# Mutating a minibinder against a cyanobacterial peptidase M15A domain protein

The target was a peptidase M15A C-terminal domain-containing protein from Cyanophyceae, possibly represented here by a single domain.

Target sequence: MIPNGHFSWGEATKDGQRIPANKDISQNIIKVAMALEDVREFLGNKPIKIHSWYRPPSINRAVRGASHSRHLVGDAVDFSISGICPLSVYDRLTPWWKGGLGRSPNFTHLDLRGTRARWNY

Starting binder sequence: QKNLQFMYVKDAKGNPVVAVIADDKYFLKVIFFKDGTATFFFESSEEKYKSVGTAKVDVKNIKVDIKYKKPVSEKNKKIATELLKLAMEELKKQ

Here is the predicted structure of the unmutated complex.
């Protein structure tokens, strides 16, 4: 995906179960992977676990995702970082990340929206 | 093509799936079947054109014979053929 990167199409597609429908979704997935490389570097190059990334409409409905979820277009990711509490990940990214961040005790949501947004799950 | 990005995964049935993203203009996603056939989705953002097609493929020799059911411009035929061949090259690397 990204040369010498740490994220794969398998992680983004749940091992081929969630094939991107088009070019825009595929490009958004790549942009999120680039953002995750920056997050990884910013927070000490620790392993990142992907909890959720691309969600086609059927999957998004099955998990009761919001009808306008950015996961639907592949430009959002829910992740955790080995050795760092998800709430601390959120707190450390908040002053730095320019798009959306969602706060949860189990993961951090990050998305590529063009405006700063913060919320609690 | 100037900037190329590839996806390689297997679908739920184990069929190889390759996508080619060429610059910010063209996209081709292809599923390769064991019987030497393939199905693909082609998209050109420049022309706002999308199509689905089938092909007979020879991955070893990078040869493809696309069956078009609807009229397709010679430009789009050429681009889809080029992207299919790139997808087969990527498959061979796996």
């Amino acid at each position: 995906m990204i040369p010498n990167g740490h994220f794969s199409w398998g992680e983004a597609t749940k091992d081929g179960q969630r094939i991107p429908a088009n070019k825009d979704i595929s490009q958004n997935i790549i942009k999120v992977a680039m953002a995750l490389e920056d997050v990884r570097e910013f927070l000490g190059n620790k392993p990142i676990k992907i909890h959720s990334w691309y969600r086609p409409p059927s999957i998004n409905r099955a998990v009761r995702g919001a009808s306008h979820s950015r996961h639907l277009v592949g430009d959002a990711v829910d992740f955790s970082i080995s050795g760092i509490c998800p709430l601390s990940v959120y707190d450390r990214l908040t002053p730095w990340w320019k798009g959306g961040l969602g706060r949860s005790p189990n993961f951090t949501h990050l998305d590529l929206r063009g405006t700063r947004a913060r919320w609690n799950y | 093509q100037k900037n190329l990005q590839f996806m390689y995964v297997k679908d739920a049935k184990g069929n190889p799936v390759v996508a080619v993203i060429a610059d910010d203009k063209y996209f081709l996603k292809v599923i390769f079947f064991k019987d030497g056939t393939a199905t693909f989705f082609f998209e050109s953002s420049e022309e706002k054109y999308k199509s689905v097609g089938t092909a007979k493929v020879d991955v070893k020799n990078i040869k493809v014979d696309i069956k078009y059911k609807k009229p397709v411009s010679e430009k789009n035929k050429k681009i889809a053929t080029e992207l299919l061949k790139l997808a087969m090259e990527e498959l061979k690397k796996q």

All structures were computed, and each effect came from comparing predicted interfaces, with nothing measured.

## 1. F33L

With F33L, predicted binding weakened sharply. Binder F33, on the third strand, had no consistent contact with the target, yet the leucine mutant could not be placed with confidence. The contacts did not explain this, although the ring may have supported the binder's own fold. The starting design remained the parent.

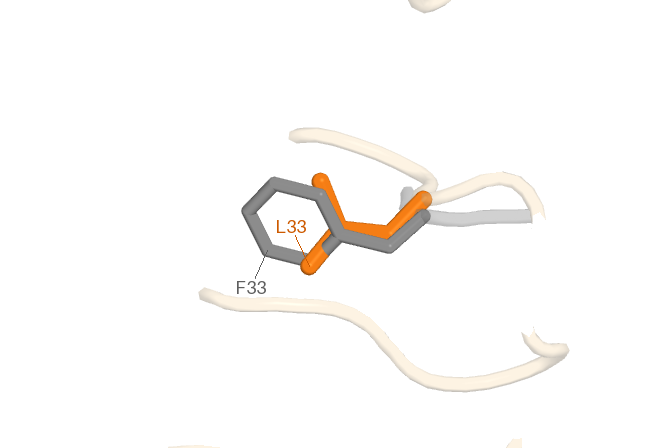
F33L, with no target residue near enough to draw; close-ups show the old side chain in gray, the new one in orange and any target residues in blue. Throughout, dashed lines are the polar contacts of just the one model drawn; the text counts only contacts that most of the models share.

## 2. F27M

Judged against the parent, F27M conferred greatly diminished binding in the prediction. Binder F27, also on the third strand, had rested against target N22 and K23, and methionine left the complex without a reliable pose. A flat, rigid ring probably covered these residues better than a flexible chain could. F27 was retained.

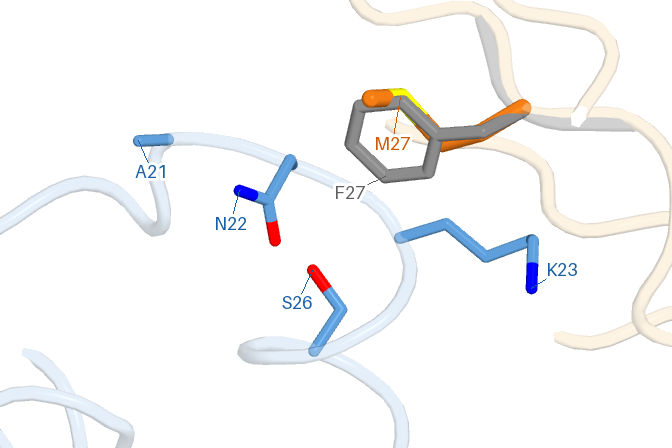
F27M laid onto the parent's pose, with target A21, N22, K23 and S26.

## 3. E46D

With E46D in place, predicted binding rose. The mutation shortened an acidic side chain in a binder loop, and neither version touched the target consistently. The contacts therefore offered no explanation, though aspartate may have suited the loop's shape. This mutant became the parent.

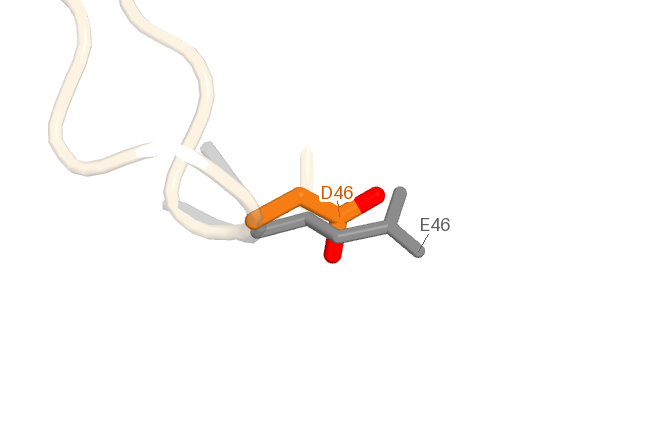
E46D, with no target residue close enough to be drawn.

## 4. K29V

According to the structural model, K29V greatly decreased binding to the target. From the third strand, binder K29 had lain against target I19 and hydrogen-bonded to the backbone of target P20. The valine mutant gave no trustworthy complex. Lysine offers a long hydrocarbon stem and a donor at its tip, and valine presumably lacked both the reach and the polar group this loop called for. K29 stayed.

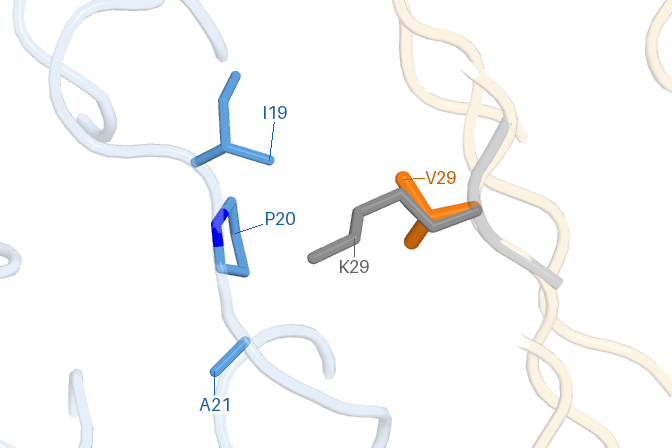
K29V laid onto the parent's pose, with target I19, P20 and A21.

## 5. Y8S

With Y8S, modelled binding weakened severely. Binder Y8, on the first strand, had only grazed target W9, but the serine mutant's position on the target became uncertain. So light a contact hardly accounted for the loss. The tyrosine may instead have steadied a strand whose neighbouring residues met the target, and it was kept.

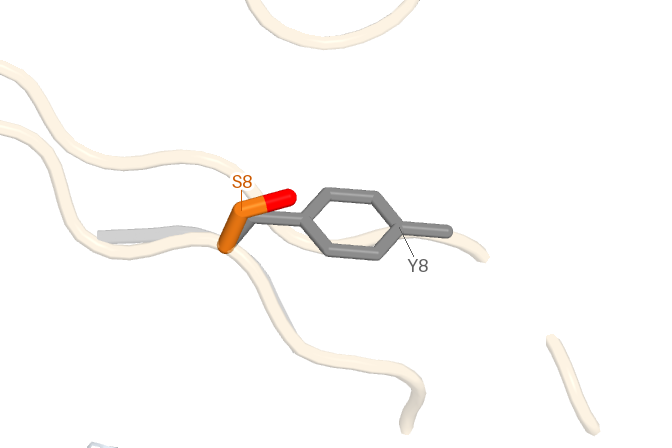
Y8S, with no target residue within drawing range.

## 6. F41Q

Judged against the parent, F41Q conferred improved predicted binding. On the fourth strand, binder F41 had leaned on target N22, whereas glutamine hydrogen-bonded to the backbone of target A21. An amide can satisfy an exposed loop backbone as a phenyl ring cannot, which probably helped.

Other contacts rearranged too. Binder Q5 gained a hydrogen bond to the target M1 backbone, binder V9 replaced K29 against target I19, and a hydrogen bond to target Q27 passed from binder D24 to the backbone of binder D23. Binder I21 lost touch with target K23. F41Q was carried forward.

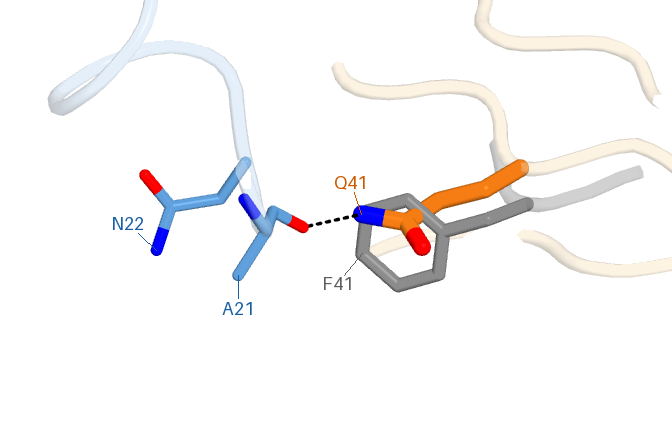
F41Q beside target A21 and N22.

## 7. E43Q

With E43Q in place, computed binding fell steeply. Binder E43, on the fourth strand, had nestled against target N22 and K23 and hydrogen-bonded to the latter's backbone. Glutamine is nearly the same size, yet no dependable pose emerged. This pointed to the negative charge, since a carboxylate is a strong acceptor for a backbone NH and would also complement the lysine. The parent was unchanged.

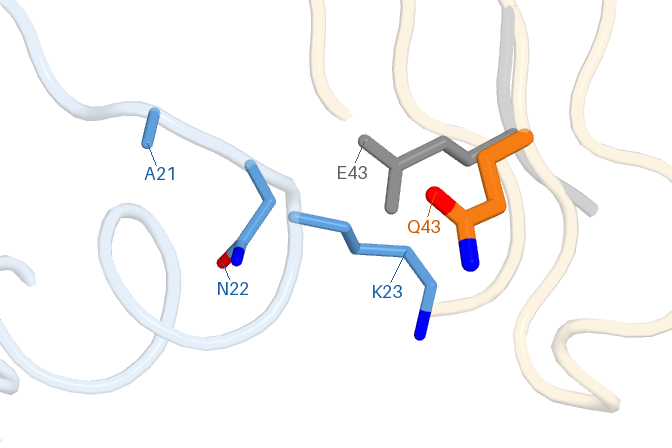
E43Q laid onto the parent's pose, with target A21, N22 and K23.

## 8. K25W

According to the structural model, K25W markedly decreased binding. Binder K25, on the third strand, had just brushed target K23, and tryptophan found no lasting contact. The pose shifted, separating binder F27 from target S26 and binder E43 from target N22. The bulky ring seemed to disturb nearby contacts while adding none, and it was discarded.

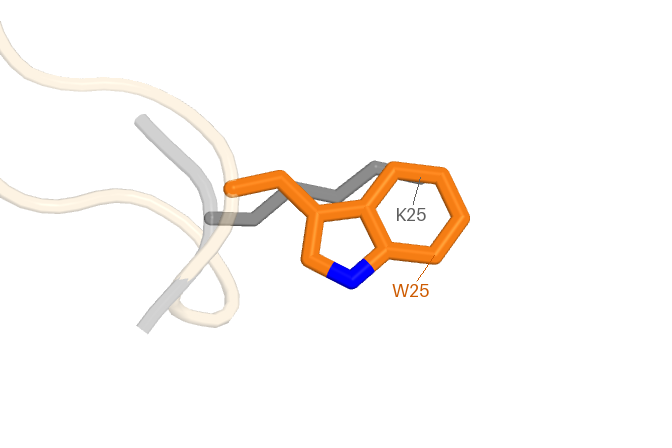
K25W, with no target residue near enough to appear.

## 9. T81E

With T81E, predicted binding held about steady. This position lay in the binder's helix, where neither threonine nor glutamate made regular contact with the target. The added charge apparently mattered little outside the interface, and the parent kept T81.

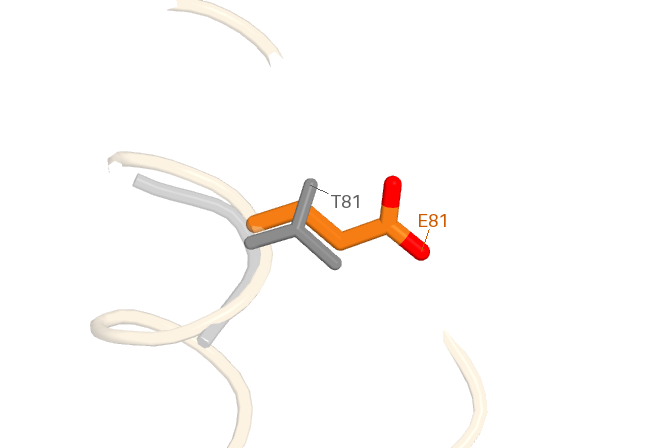
T81E, with no target residue close enough to show.

## 10. D11K

Judged against the parent, D11K conferred much weaker modelled binding. Binder D11, on the first strand, had skimmed target G16 and I19, and lysine made no stable contact. Binder Q5 traded its contact with target I30 for a hydrogen bond to target W9, and binder K29 regained target I19. However, backbone hydrogen bonds from binder F6 to target W9 and from binder D23 to target Q27 disappeared. The charge reversal may have unsettled how the sheet sat on the target. D11 was retained.

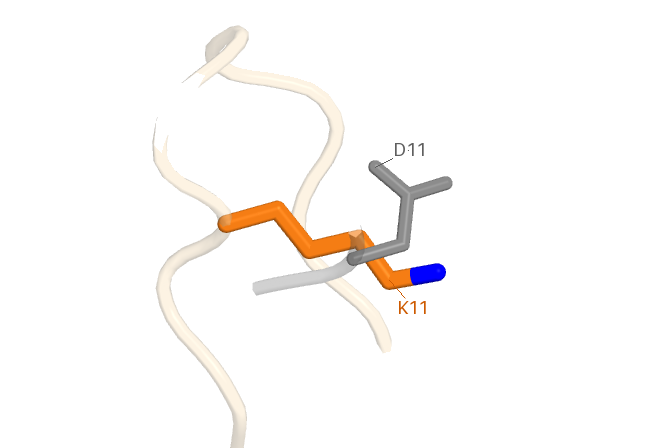
D11K with the old binder laid onto the new pose and no target residue near enough to draw.

## 11. A19Q

With A19Q in place, predicted binding rose. Binder A19, on the second strand, had made no sustained contact, while glutamine reached target S26 in a helix and hydrogen-bonded to it. The longer polar side chain plausibly bridged a gap to the serine.

Binder K29 also returned to target I19, and binder S45 gained a hydrogen bond to target K23. In exchange, binder V9 left target I19, binder I21 left target S26, and the backbone of binder D23 lost its bond to target Q27. The mutant, carrying E46D, F41Q and A19Q, became the parent.

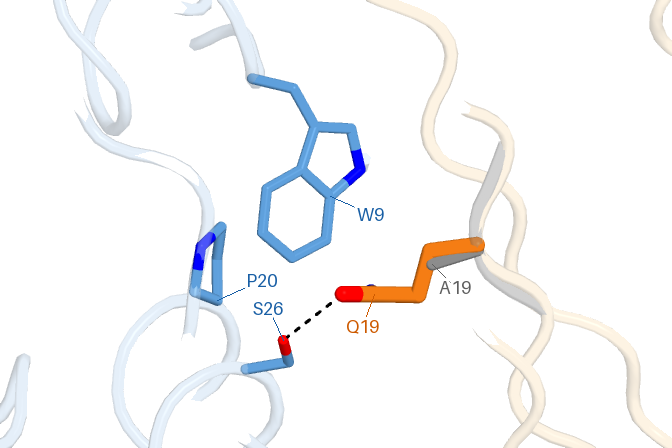
A19Q with target W9, P20 and S26.

## 12. Q41F

According to the structural model, Q41F strongly decreased binding to the target. Restoring phenylalanine replaced the hydrogen bond to the target A21 backbone with a glancing touch. Binder M7 also lost target P20, and binder E43 lost target N22. Glutamine had now been favored in two backgrounds, supporting the idea that this spot needed a polar partner. Q41 stayed.

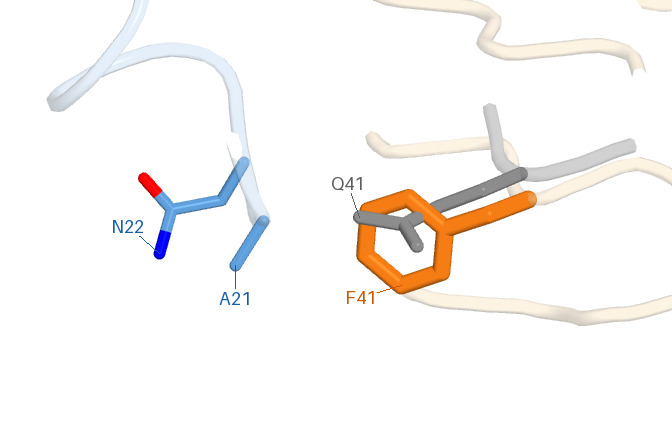
Q41F beside target A21 and N22.

## 13. E43N

With E43N, predicted binding weakened drastically. In the parent, binder E43 lay against target N22 and hydrogen-bonded to the target K23 backbone, but the asparagine mutant could not be docked convincingly. Asparagine is shorter and, like glutamine, neutral, so the missing charge was the likely common cause. E43 was kept.

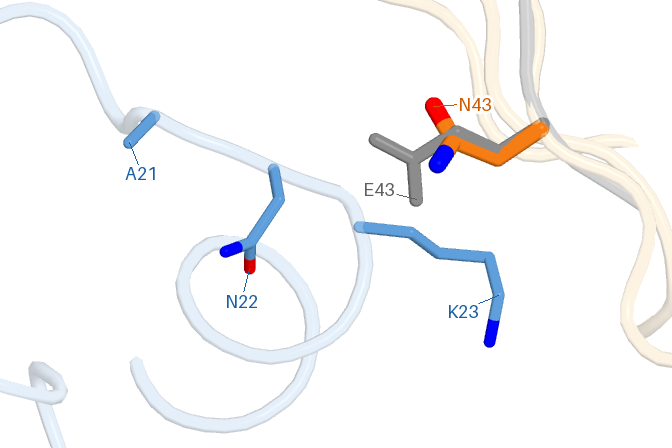
E43N laid onto the parent's pose, with target A21, N22 and K23.

## 14. V9L

Judged against the parent, V9L conferred far poorer predicted binding. Binder V9, on the first strand, had fitted against target W9 and G16. Leucine kept both and added target T13 and I19, so wider contact did not mean a better interface. The larger side chain may have crowded the site, and valine's branching close to the backbone also tends to suit strands. V9 remained.

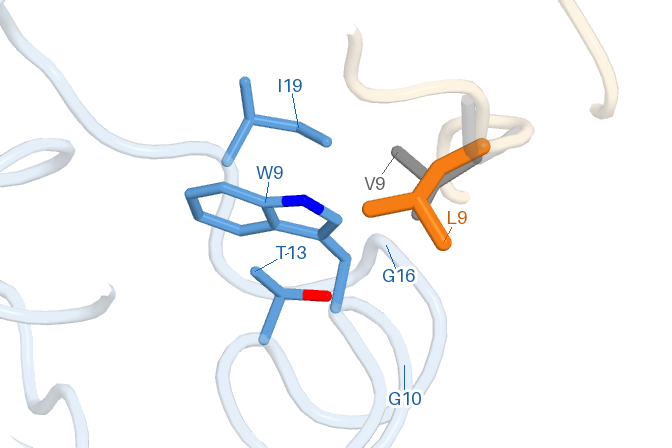
V9L among target W9, G10, T13, G16 and I19.

## 15. M7L

With M7L in place, modelled binding fell sharply. On the first strand, both methionine and leucine touched target W9 and P20. Binder Q19 gained a hydrogen bond to the target P20 backbone, while binder K29 lost target I19. These modest changes did not readily explain the size of the drop. Unbranched methionine perhaps conformed to the two rings more closely, and it was retained.

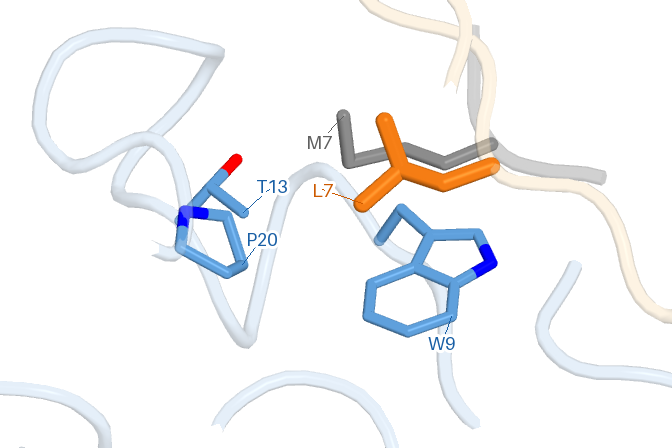
M7L with target W9, T13 and P20.

## 16. V9F

According to the structural model, V9F severely decreased binding. Where binder V9 had sat against target W9 and G16, phenylalanine yielded no credible complex. Together with the leucine mutant, this suggested room for only a compact hydrophobic side chain. The parent was unchanged.

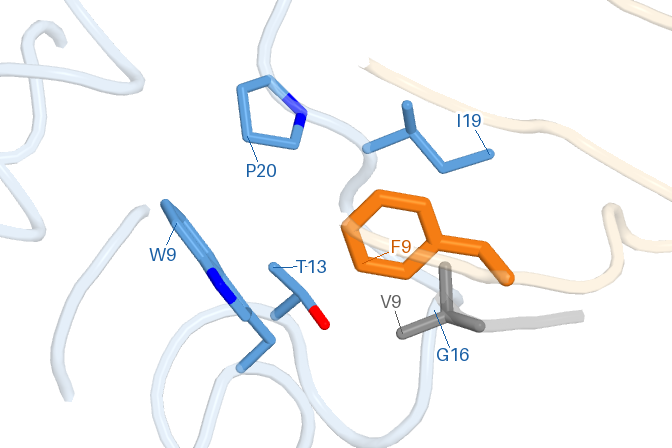
V9F with target W9, T13, G16, I19 and P20.

## 17. E43A

With E43A, computed binding weakened greatly. Alanine removed the group that had met target N22 and bonded to the target K23 backbone, and the pose again became unreliable. Every neutral replacement tried had behaved this way regardless of size, strengthening the case for the carboxylate. E43 stayed.

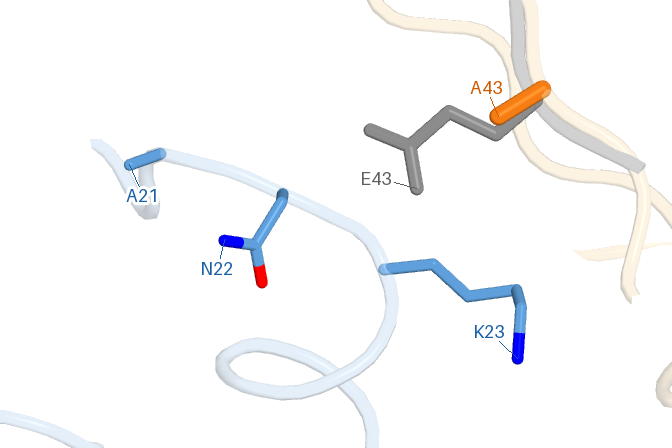
E43A laid onto the parent's pose, with target A21, N22 and K23.

## 18. Q5E

Judged against the parent, Q5E conferred diminished predicted binding. Binder Q5, on the first strand, had hydrogen-bonded to the target M1 backbone and touched target I30. Glutamate lay against target M1, W9 and I30 and hydrogen-bonded to that tryptophan instead. It cannot donate to a backbone carbonyl as glutamine can, and its charge was probably costly among these hydrophobic residues. Q5 was kept.

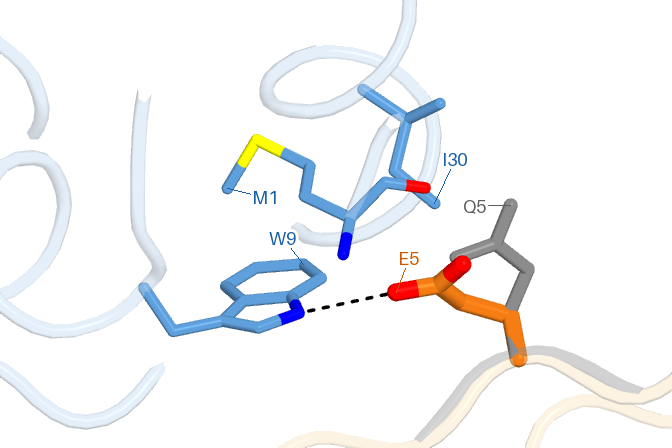
Q5E with target M1, W9 and I30.

## 19. M7A

With M7A in place, predicted binding fell steeply. Alanine still touched target W9 but no longer reached target P20, and binder S45 lost its hydrogen bond to target K23. Since leucine had reached both rings and still fared poorly, the site seemed to need methionine's flexible shape as well as its length. The mutation was dropped.

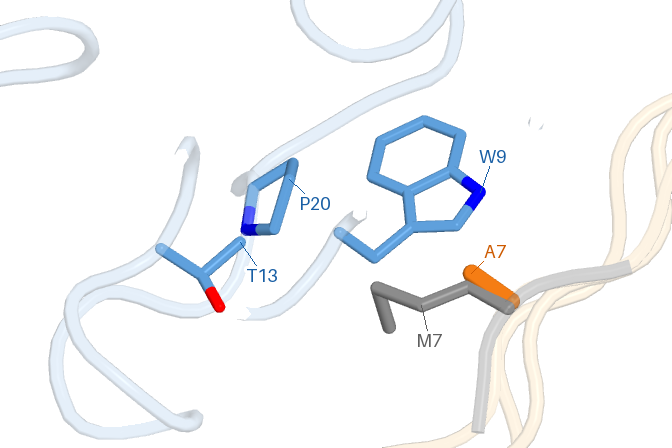
M7A with target W9, T13 and P20.

## The final design

The best design was mutant 11, combining E46D, F41Q and A19Q. It had a confidently modelled interface and was predicted to bind far better than the starting design.

Final binder sequence: QKNLQFMYVKDAKGNPVVQVIADDKYFLKVIFFKDGTATFQFESSDEKYKSVGTAKVDVKNIKVDIKYKKPVSEKNKKIATELLKLAMEELKKQ

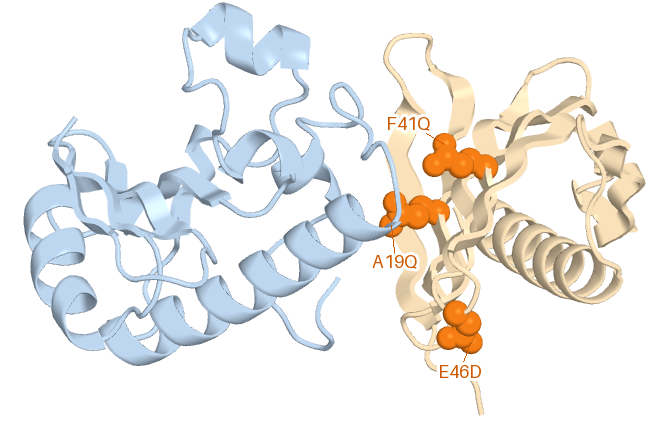
The final complex, with the target in pale blue, the binder in pale orange and the side chains that differ from the start as orange spheres.

## What the target wanted from a binder

The predictions favored a sheet that combined a closely fitted hydrophobic patch with hydrogen bonds to the target's backbone. Around target W9, they preferred flexible methionine at binder position 7, reaching target P20, and compact valine at position 9, beside target G16. Neutral Q5 on the binder suited target M1 and I30. The backbone of binder F6 bonded to target W9 and binder V17 touched target I19, though neither was varied.

Along the target stretch from I19 to K23, the predictions favored long polar side chains on the binder: K29 for the P20 backbone, Q41 for the A21 backbone and acidic E43 for the K23 backbone. They also favored an aromatic ring at binder position 27, over target N22 and K23, and glutamine at position 19, reaching target S26. Aspartate was preferred at binder position 46 for no evident reason.

The binder changes to avoid, by these predictions, were neutralizing E43, enlarging V9, branching or shortening M7, shortening K29, removing the ring of F27, adding a negative charge at position 5 and restoring phenylalanine at 41. Binder Y8, D11, K25 and F33 hardly met the target, if at all, yet the substitution tried at each carried a large predicted cost, so a lack of contact did not make a position safe to change.